The target was an antibiotic biosynthesis monooxygenase from Roseobacteraceae, or possibly one domain of it: MQDTTQNHVMETVLFKLKDGVTTDAFLKAAEASVTYVENCSGFISRRLSGAAGTQWVETIEWASLADAEAASAGLAAAEGIGDFLAAVDETSVAMHHTQVQLSLR

Its site combined an alanine-rich helical surface with a pocket between helices and strands. The starting binder was a 121-residue nanobody: EVQLVESGGGLVQAGGFLRLSCELRGSPLSSYIMAWFRQAPGKEREFVAGMGTSGGYVEFVKGRFTISRDNAKSTVYLQMSSLKPEDTAIYFCARVEPKGRGNWYFQYIYWGRGTQVTVSS

Here is the predicted structure of the unmutated complex.
Amino acid sequence: MQDTTQNHVMETVLFKLKDGVTTDAFLKAAEASVTYVENCSGFISRRLSGAAGTQWVETIEWASLADAEAASAGLAAAEGIGDFLAAVDETSVAMHHTQVQLSLR
Amino acid sequence: EVQLVESGGGLVQAGGFLRLSCELRGSPLSSYIMAWFRQAPGKEREFVAGMGTSGGYVEFVKGRFTISRDNAKSTVYLQMSSLKPEDTAIYFCARVEPKGRGNWYFQYIYWGRGTQVTVSS
């Protein structure tokens, strides 16, 4: 009856790594971003999937679009994020925010 | 060429209050994510608070600093309370926009000149 995800937003980021970046090196850099994201208001969950030489996908569920946008405002200054972003091929990035319409678990 | 004008900094005793203001000139404030950062001597600039275009916000100094905006005055505020010596820093207003449509992973950040806040013990 009630849907607890009514305002929830899925942030989906598609990207590739720069040439020569290994999965292990990237995941080490990604660990540095975990503390920032999980302490952002409205954070619900994060999944990061992919492998070197392939398409990567990051999904973050936020309680609202405004929460996702506020987190983005601080991302570039988050401690440790520089190594994470430096590994990403900027020209490959696509980002989407979509309202969660159905959640089954 | 940044058109962000901060004001309201100064010297204040511990436990005191300040309200910082940042006027965005030449653009509608409502179109941008706005943020406050600070930089203490010898330290990296760090995020303090941000407010999205849809009104959501995040504040890293919970319970003490509050971000707000007045779109009619093109001004974003940082209300600072219960100030401590560790809050001493240059405070910067920032206008944040994505590189490319919807790409908040990479951002252009336009910085104000900063306003000094000094908290004496």

Numbering ran sequentially along each chain, without an antibody scheme. All structures and binding changes described here were computed, not measured.

## Variant 1

The mutation was S to G at position 54 in CDR2, where serine contacted target A66 and made a backbone hydrogen bond with E69. According to the prediction, the variant bound worse than the starting design, which remained the current lead. It could not be placed reliably; glycine may have loosened the loop.

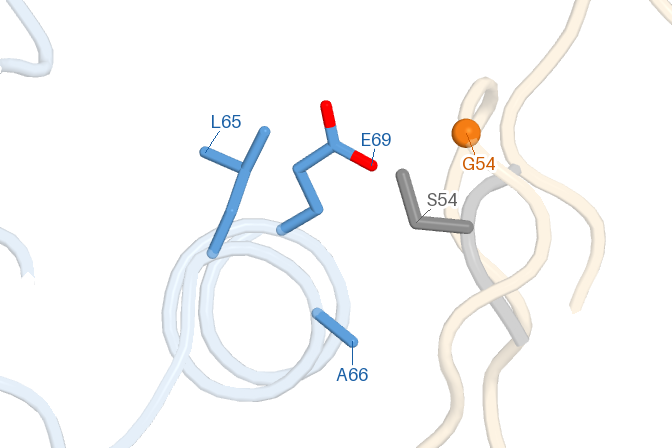
S to G at position 54, with the old side chain gray, the new residue orange, and target L65, A66 and E69 blue. Dashes in these pictures mark polar contacts in a single prediction; the description keeps to bonds found in a majority of the models.

## Variant 2

CDR3 received K to R at position 99, N to S at 103 and Y to R at 105. Binder K99 had paired with target E90, N103 had touched V93, and Y105 had occupied the pocket. The mutations made predicted binding weaker and were dropped. No dependable pose showed which was responsible.

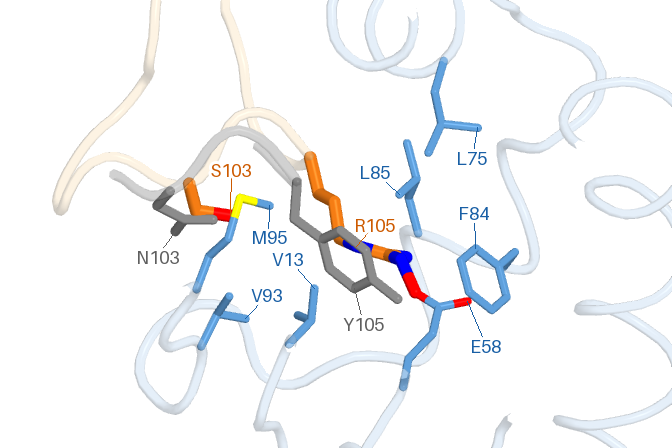
Y to R at position 105 and N to S at 103, with target E58, L85, V93 and M95.

## Variant 3

G to Y at position 55 replaced a CDR2 glycine that grazed target A66. The model indicated that this likely diminished binding, so glycine stayed. The placement was uncertain, but a ring may have crowded the loop.

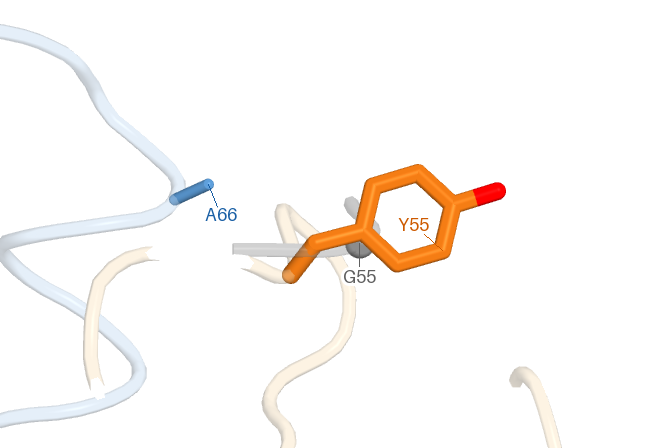
G to Y at position 55, overlaid on the earlier pose beside target A66.

## Variant 4

Y to R at position 105 was tested alone. Tyrosine had lain against target V13, F15, F84, L85 and M95 and hydrogen-bonded to E58. Of the variant and the current lead, the better predicted binder was the variant, by far, and it became the lead.

Arginine formed salt bridges with target E11 and E58 and still touched L85, probably satisfying acidic groups in an otherwise greasy pocket. Binder G55 and G56 gained backbone hydrogen bonds to target E69. Variant 2's loss therefore seemed to involve its accompanying mutations.

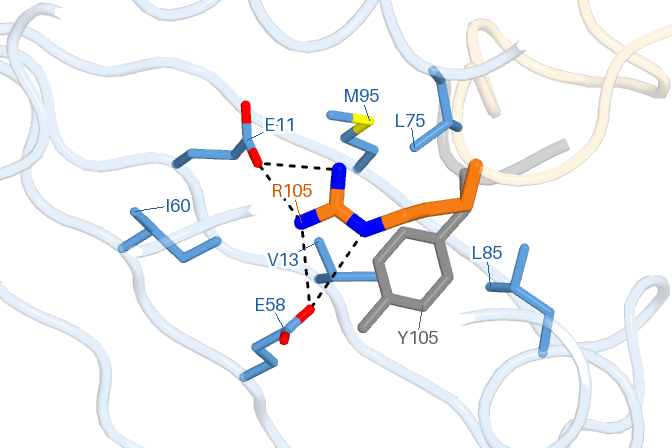
Y to R at position 105, with target E11, V13, E58 and L85.

## Variant 5

This variant combined G to V at position 56, G to I at 102 and F to K at 106. Binder G56 had bonded to target E69, G102 had brushed M95, and F106 had covered L85, V88, E90 and V93. Following these mutations, predicted binding was greatly reduced, and they were discarded. No reliable pose emerged; lost glycine flexibility or a charge on a largely nonpolar patch could have contributed.

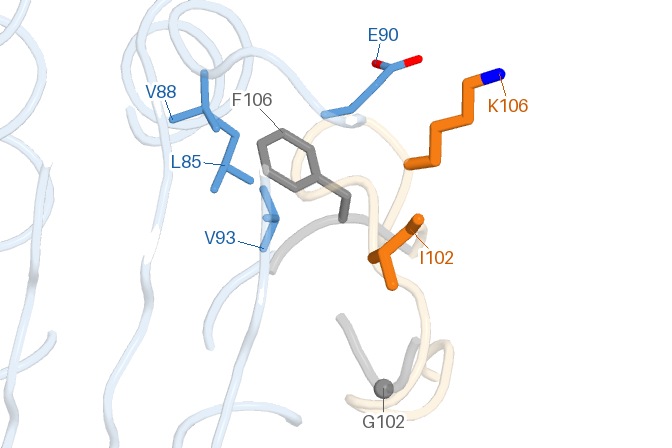
F to K at position 106 and G to I at 102, with target L85, V88, E90 and V93.

## Variant 6

The mutations were S to E at position 54, K to S at 99 and N to S at 103, at residues contacting target E69, E90 and V93, respectively. Carrying them, the nanobody was expected to bind far more weakly than the current lead, which stood. Its pose was unresolved, though repulsion between the new glutamate and target E69 was one possible cause.

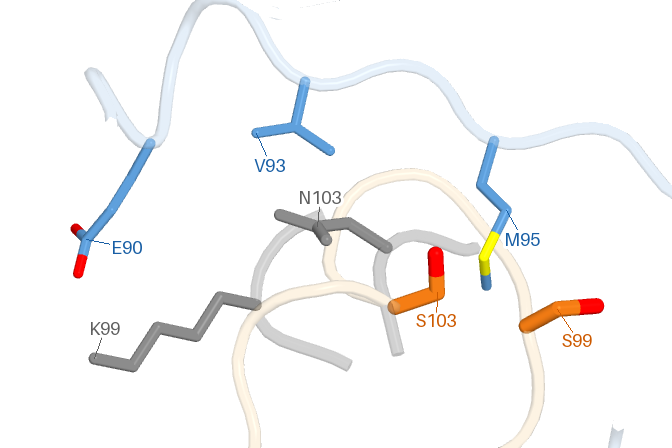
N to S at position 103 and K to S at 99, with target E90, V93 and M95.

## Variant 7

I to L at position 33 in CDR1 accompanied S to R at 54 and V to I at 96. Binder I33 had touched target S72 and A73, S54 had hydrogen-bonded to E69, and V96 had lacked a stable contact. By the prediction, this variant bound better than the current lead and replaced it.

Binder R54 formed a salt bridge with target E69 and lay along L65 and A66. Binder L33 met target E69 and S72, and I96 reached A73, while binder G55 and G56 lost their bonds to E69. Charge pairing and added packing plausibly helped, but their shares could not be separated.

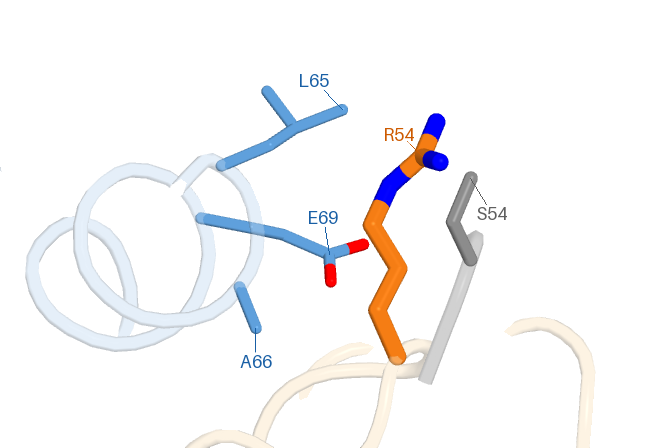
S to R at position 54, with target L65, A66 and E69.

## Variant 8

The mutations were Y to L at position 57, V to I at 58 and R to Y at 105. Binder Y57 had skimmed target S41 and A70, V58 had contacted C40 and A70, and R105 had paired with E11 and E58. Together they made computed binding much weaker and were dropped.

Binder L57 grazed target A70, I58 shifted to Y36, and Y105 resumed its earlier pocket contacts. Losing arginine's salt bridges probably contributed, consistent with variant 4.

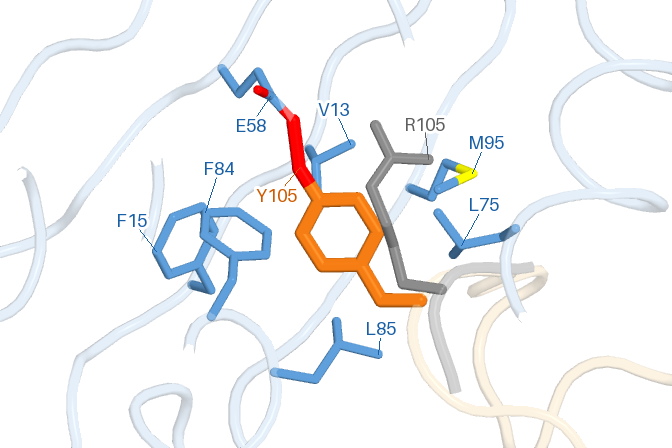
R to Y at position 105, with target V13, F15, E58 and F84.

## Variant 9

K to S at position 99 came with W to Y at 104 and R to F at 105. Binder K99 had only brushed target E90, W104 had spanned E69, S72, M95 and H97, and R105 had engaged the pocket glutamates. The model suggested that binding was likely about unchanged, and the current lead stayed.

Binder S99 made no lasting contact and Y104 kept only target S72, but F105 nestled among V13, F84, L85, V88, V93 and M95. Nonpolar packing may have offset the lost interactions.

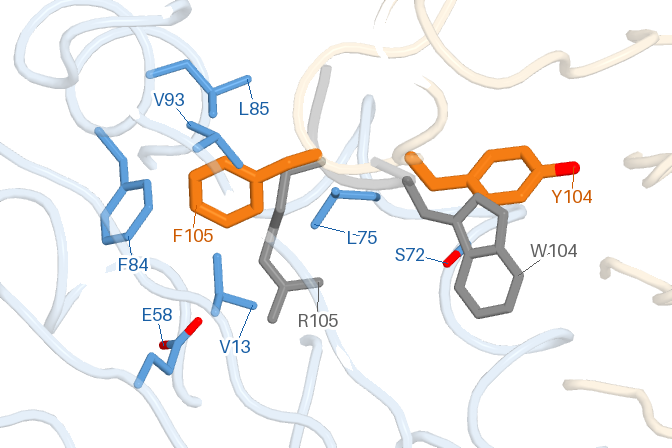
R to F at position 105 and W to Y at 104, with target V13, S72, F84 and L85.

## Variant 10

R to K at position 105 replaced the arginine that bridged target E11 and E58 and touched M95. Of the two designs, the current lead was by far the better predicted binder and was kept. Lysine contacted target V13 and paired with E58, but not E11. Charge alone seemed insufficient without arginine's longer reach and broader head.

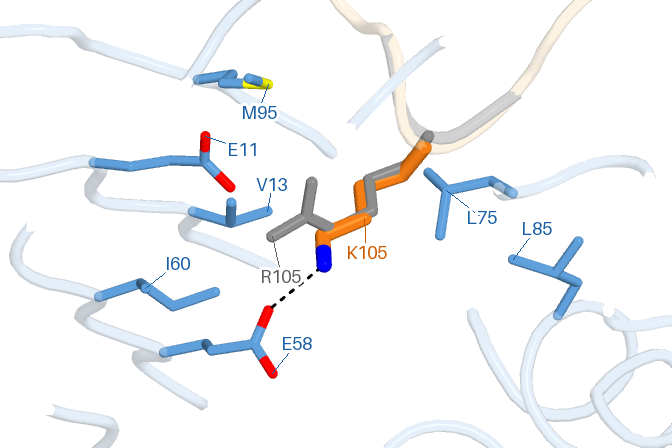
R to K at position 105, with target E11, V13 and E58.

## Variant 11

R to W at position 105 again replaced the partner of target E11 and E58. Following the mutation, modelled binding was enhanced, and the variant became the current lead. Tryptophan pressed against target V13, F15, E58, F84, L85, V88, V93 and M95. Its large ring system probably filled the pocket more fully than tyrosine had, enough to outweigh the lost salt bridges.

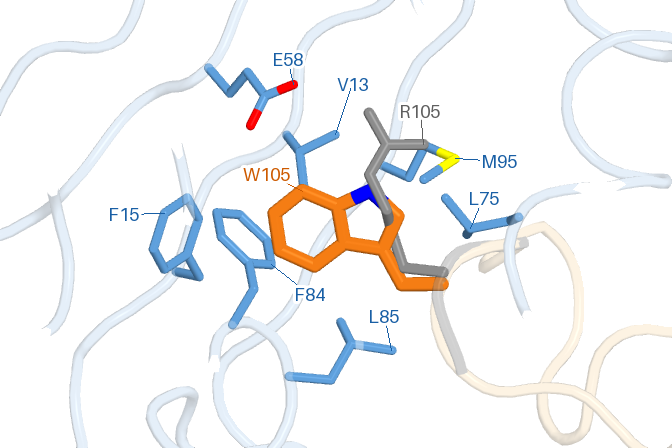
R to W at position 105, with target V13, F15, F84, L85 and M95.

## Variant 12

L to I at position 33 changed a residue resting on target E69. With it, the nanobody was expected to be a far weaker binder than the current lead, which was retained. No trustworthy pose was available to explain so large an effect from so conservative a change.

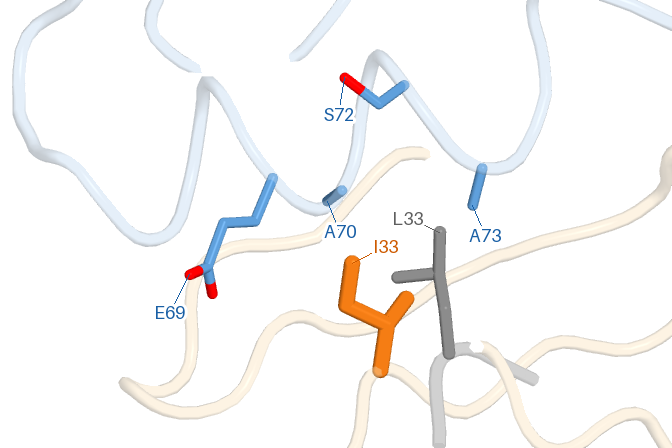
L to I at position 33, with target E69, A70, S72 and A73.

## Variant 13

CDR3 received N to G at position 103, F to L at 106 and I to R at 109. Binder N103 had touched target V93, F106 had covered L85, V88 and E90, and I109 had grazed A76. According to the prediction, the variant bound far worse than the current lead, and it was set aside.

The nanobody shifted, leaving G103 just brushing target M95, L106 just brushing A76, and R109 without a steady partner. Lost packing beside the pocket may have unseated the loop, though no mutation was isolated.

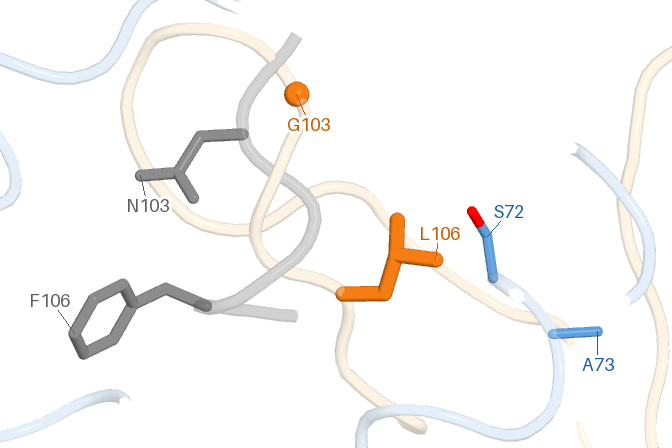
F to L at position 106 and N to G at 103, with the old binder overlaid on the new pose near target S72 and A73.

## Variant 14

G to K at position 50 altered a CDR2 residue in slight contact with target A73. It made predicted binding much weaker and was rejected. The pose was uncertain, but a long, charged side chain probably lacked room against the helix.

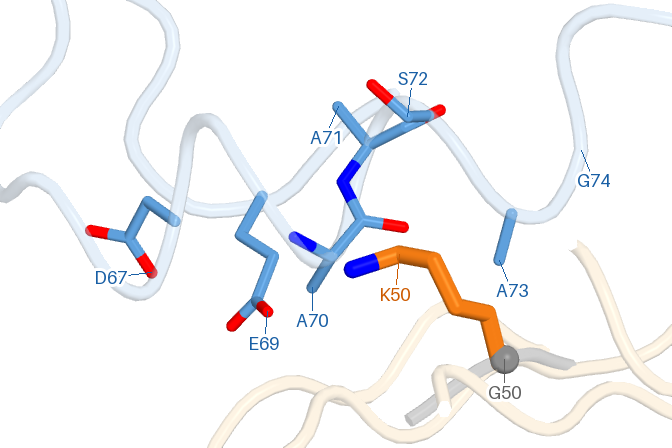
G to K at position 50, overlaid on the earlier pose near target A70, A73 and G74.

## Variant 15

L to D at position 33 replaced the leucine lying against target E69. From what the model said, this likely diminished binding sharply, so leucine stayed. No firm placement emerged; aspartate may have sacrificed packing and repelled the glutamate.

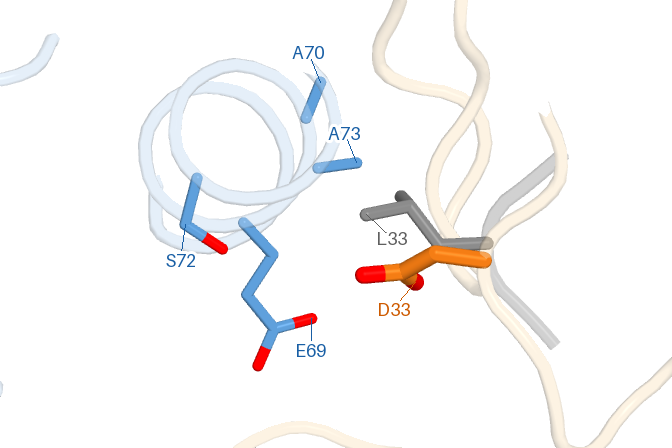
L to D at position 33, with target E69, A70, S72 and A73.

## Variant 16

L to I at position 33 was combined with G to S at 100 and Y to I at 108. Binder L33 had contacted target E69, while the others had no steady partners. Between this variant and the current lead, the better predicted binder was the variant, which took over.

Binder I33 touched target E69 and A73, and binder K99 regained its salt bridge to E90. Binder S100 and I108 made no stable contacts. Since isoleucine alone had fared poorly in variant 12, one or both may have helped indirectly, perhaps by reshaping CDR3.

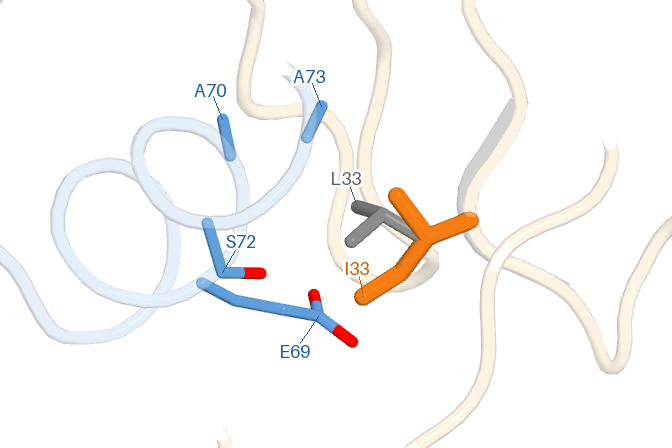
L to I at position 33, with target E69, A70, S72 and A73.

## What the predictions favored

Variant 16 was the best design overall, with a confidently modelled interface and far better predicted binding than the start: EVQLVESGGGLVQAGGFLRLSCELRGSPLSSYIMAWFRQAPGKEREFVAGMGTRGGYVEFVKGRFTISRDNAKSTVYLQMSSLKPEDTAIYFCARIEPKSRGNWWFQIIYWGRGTQVTVSS

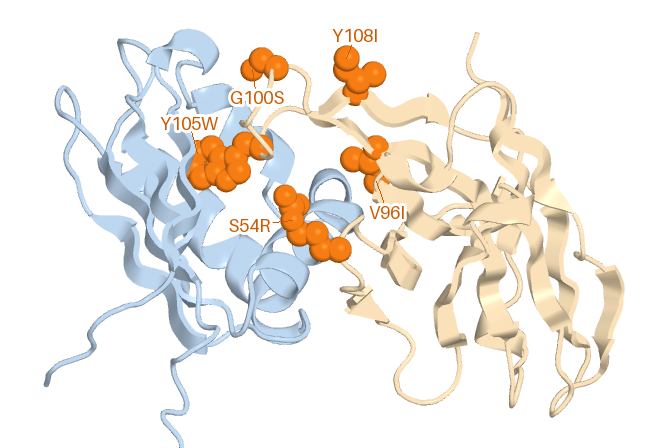
The final complex, with the target pale blue, the binder pale orange, and side chains differing from the start as orange spheres.

The predictions favored tryptophan at binder position 105 to fill the pocket, followed by arginine pairing with target E11 and E58. Phenylalanine matched arginine in the one combination tried, while tyrosine and lysine fell well short. The aromatic binder residues W104 and F106 flanked this anchor, with N103 on target V93 and K99 paired with E90.

Along the helical surface, the favored design met target E69 with hydrogen-bonding T53 and positive R54. Its nonpolar I33, F37, F47, V58, F60 and I96 covered the area around target Y36, A70, A73 and A77. Whether leucine or isoleucine suited position 33 depended on CDR3.

The predictions argued against aspartate at binder position 33, glycine at 54 and bulky replacements for G50 or G55. Less certainly, because those mutations came in groups, they also disfavored an acid at 54 and losing the ring at 106.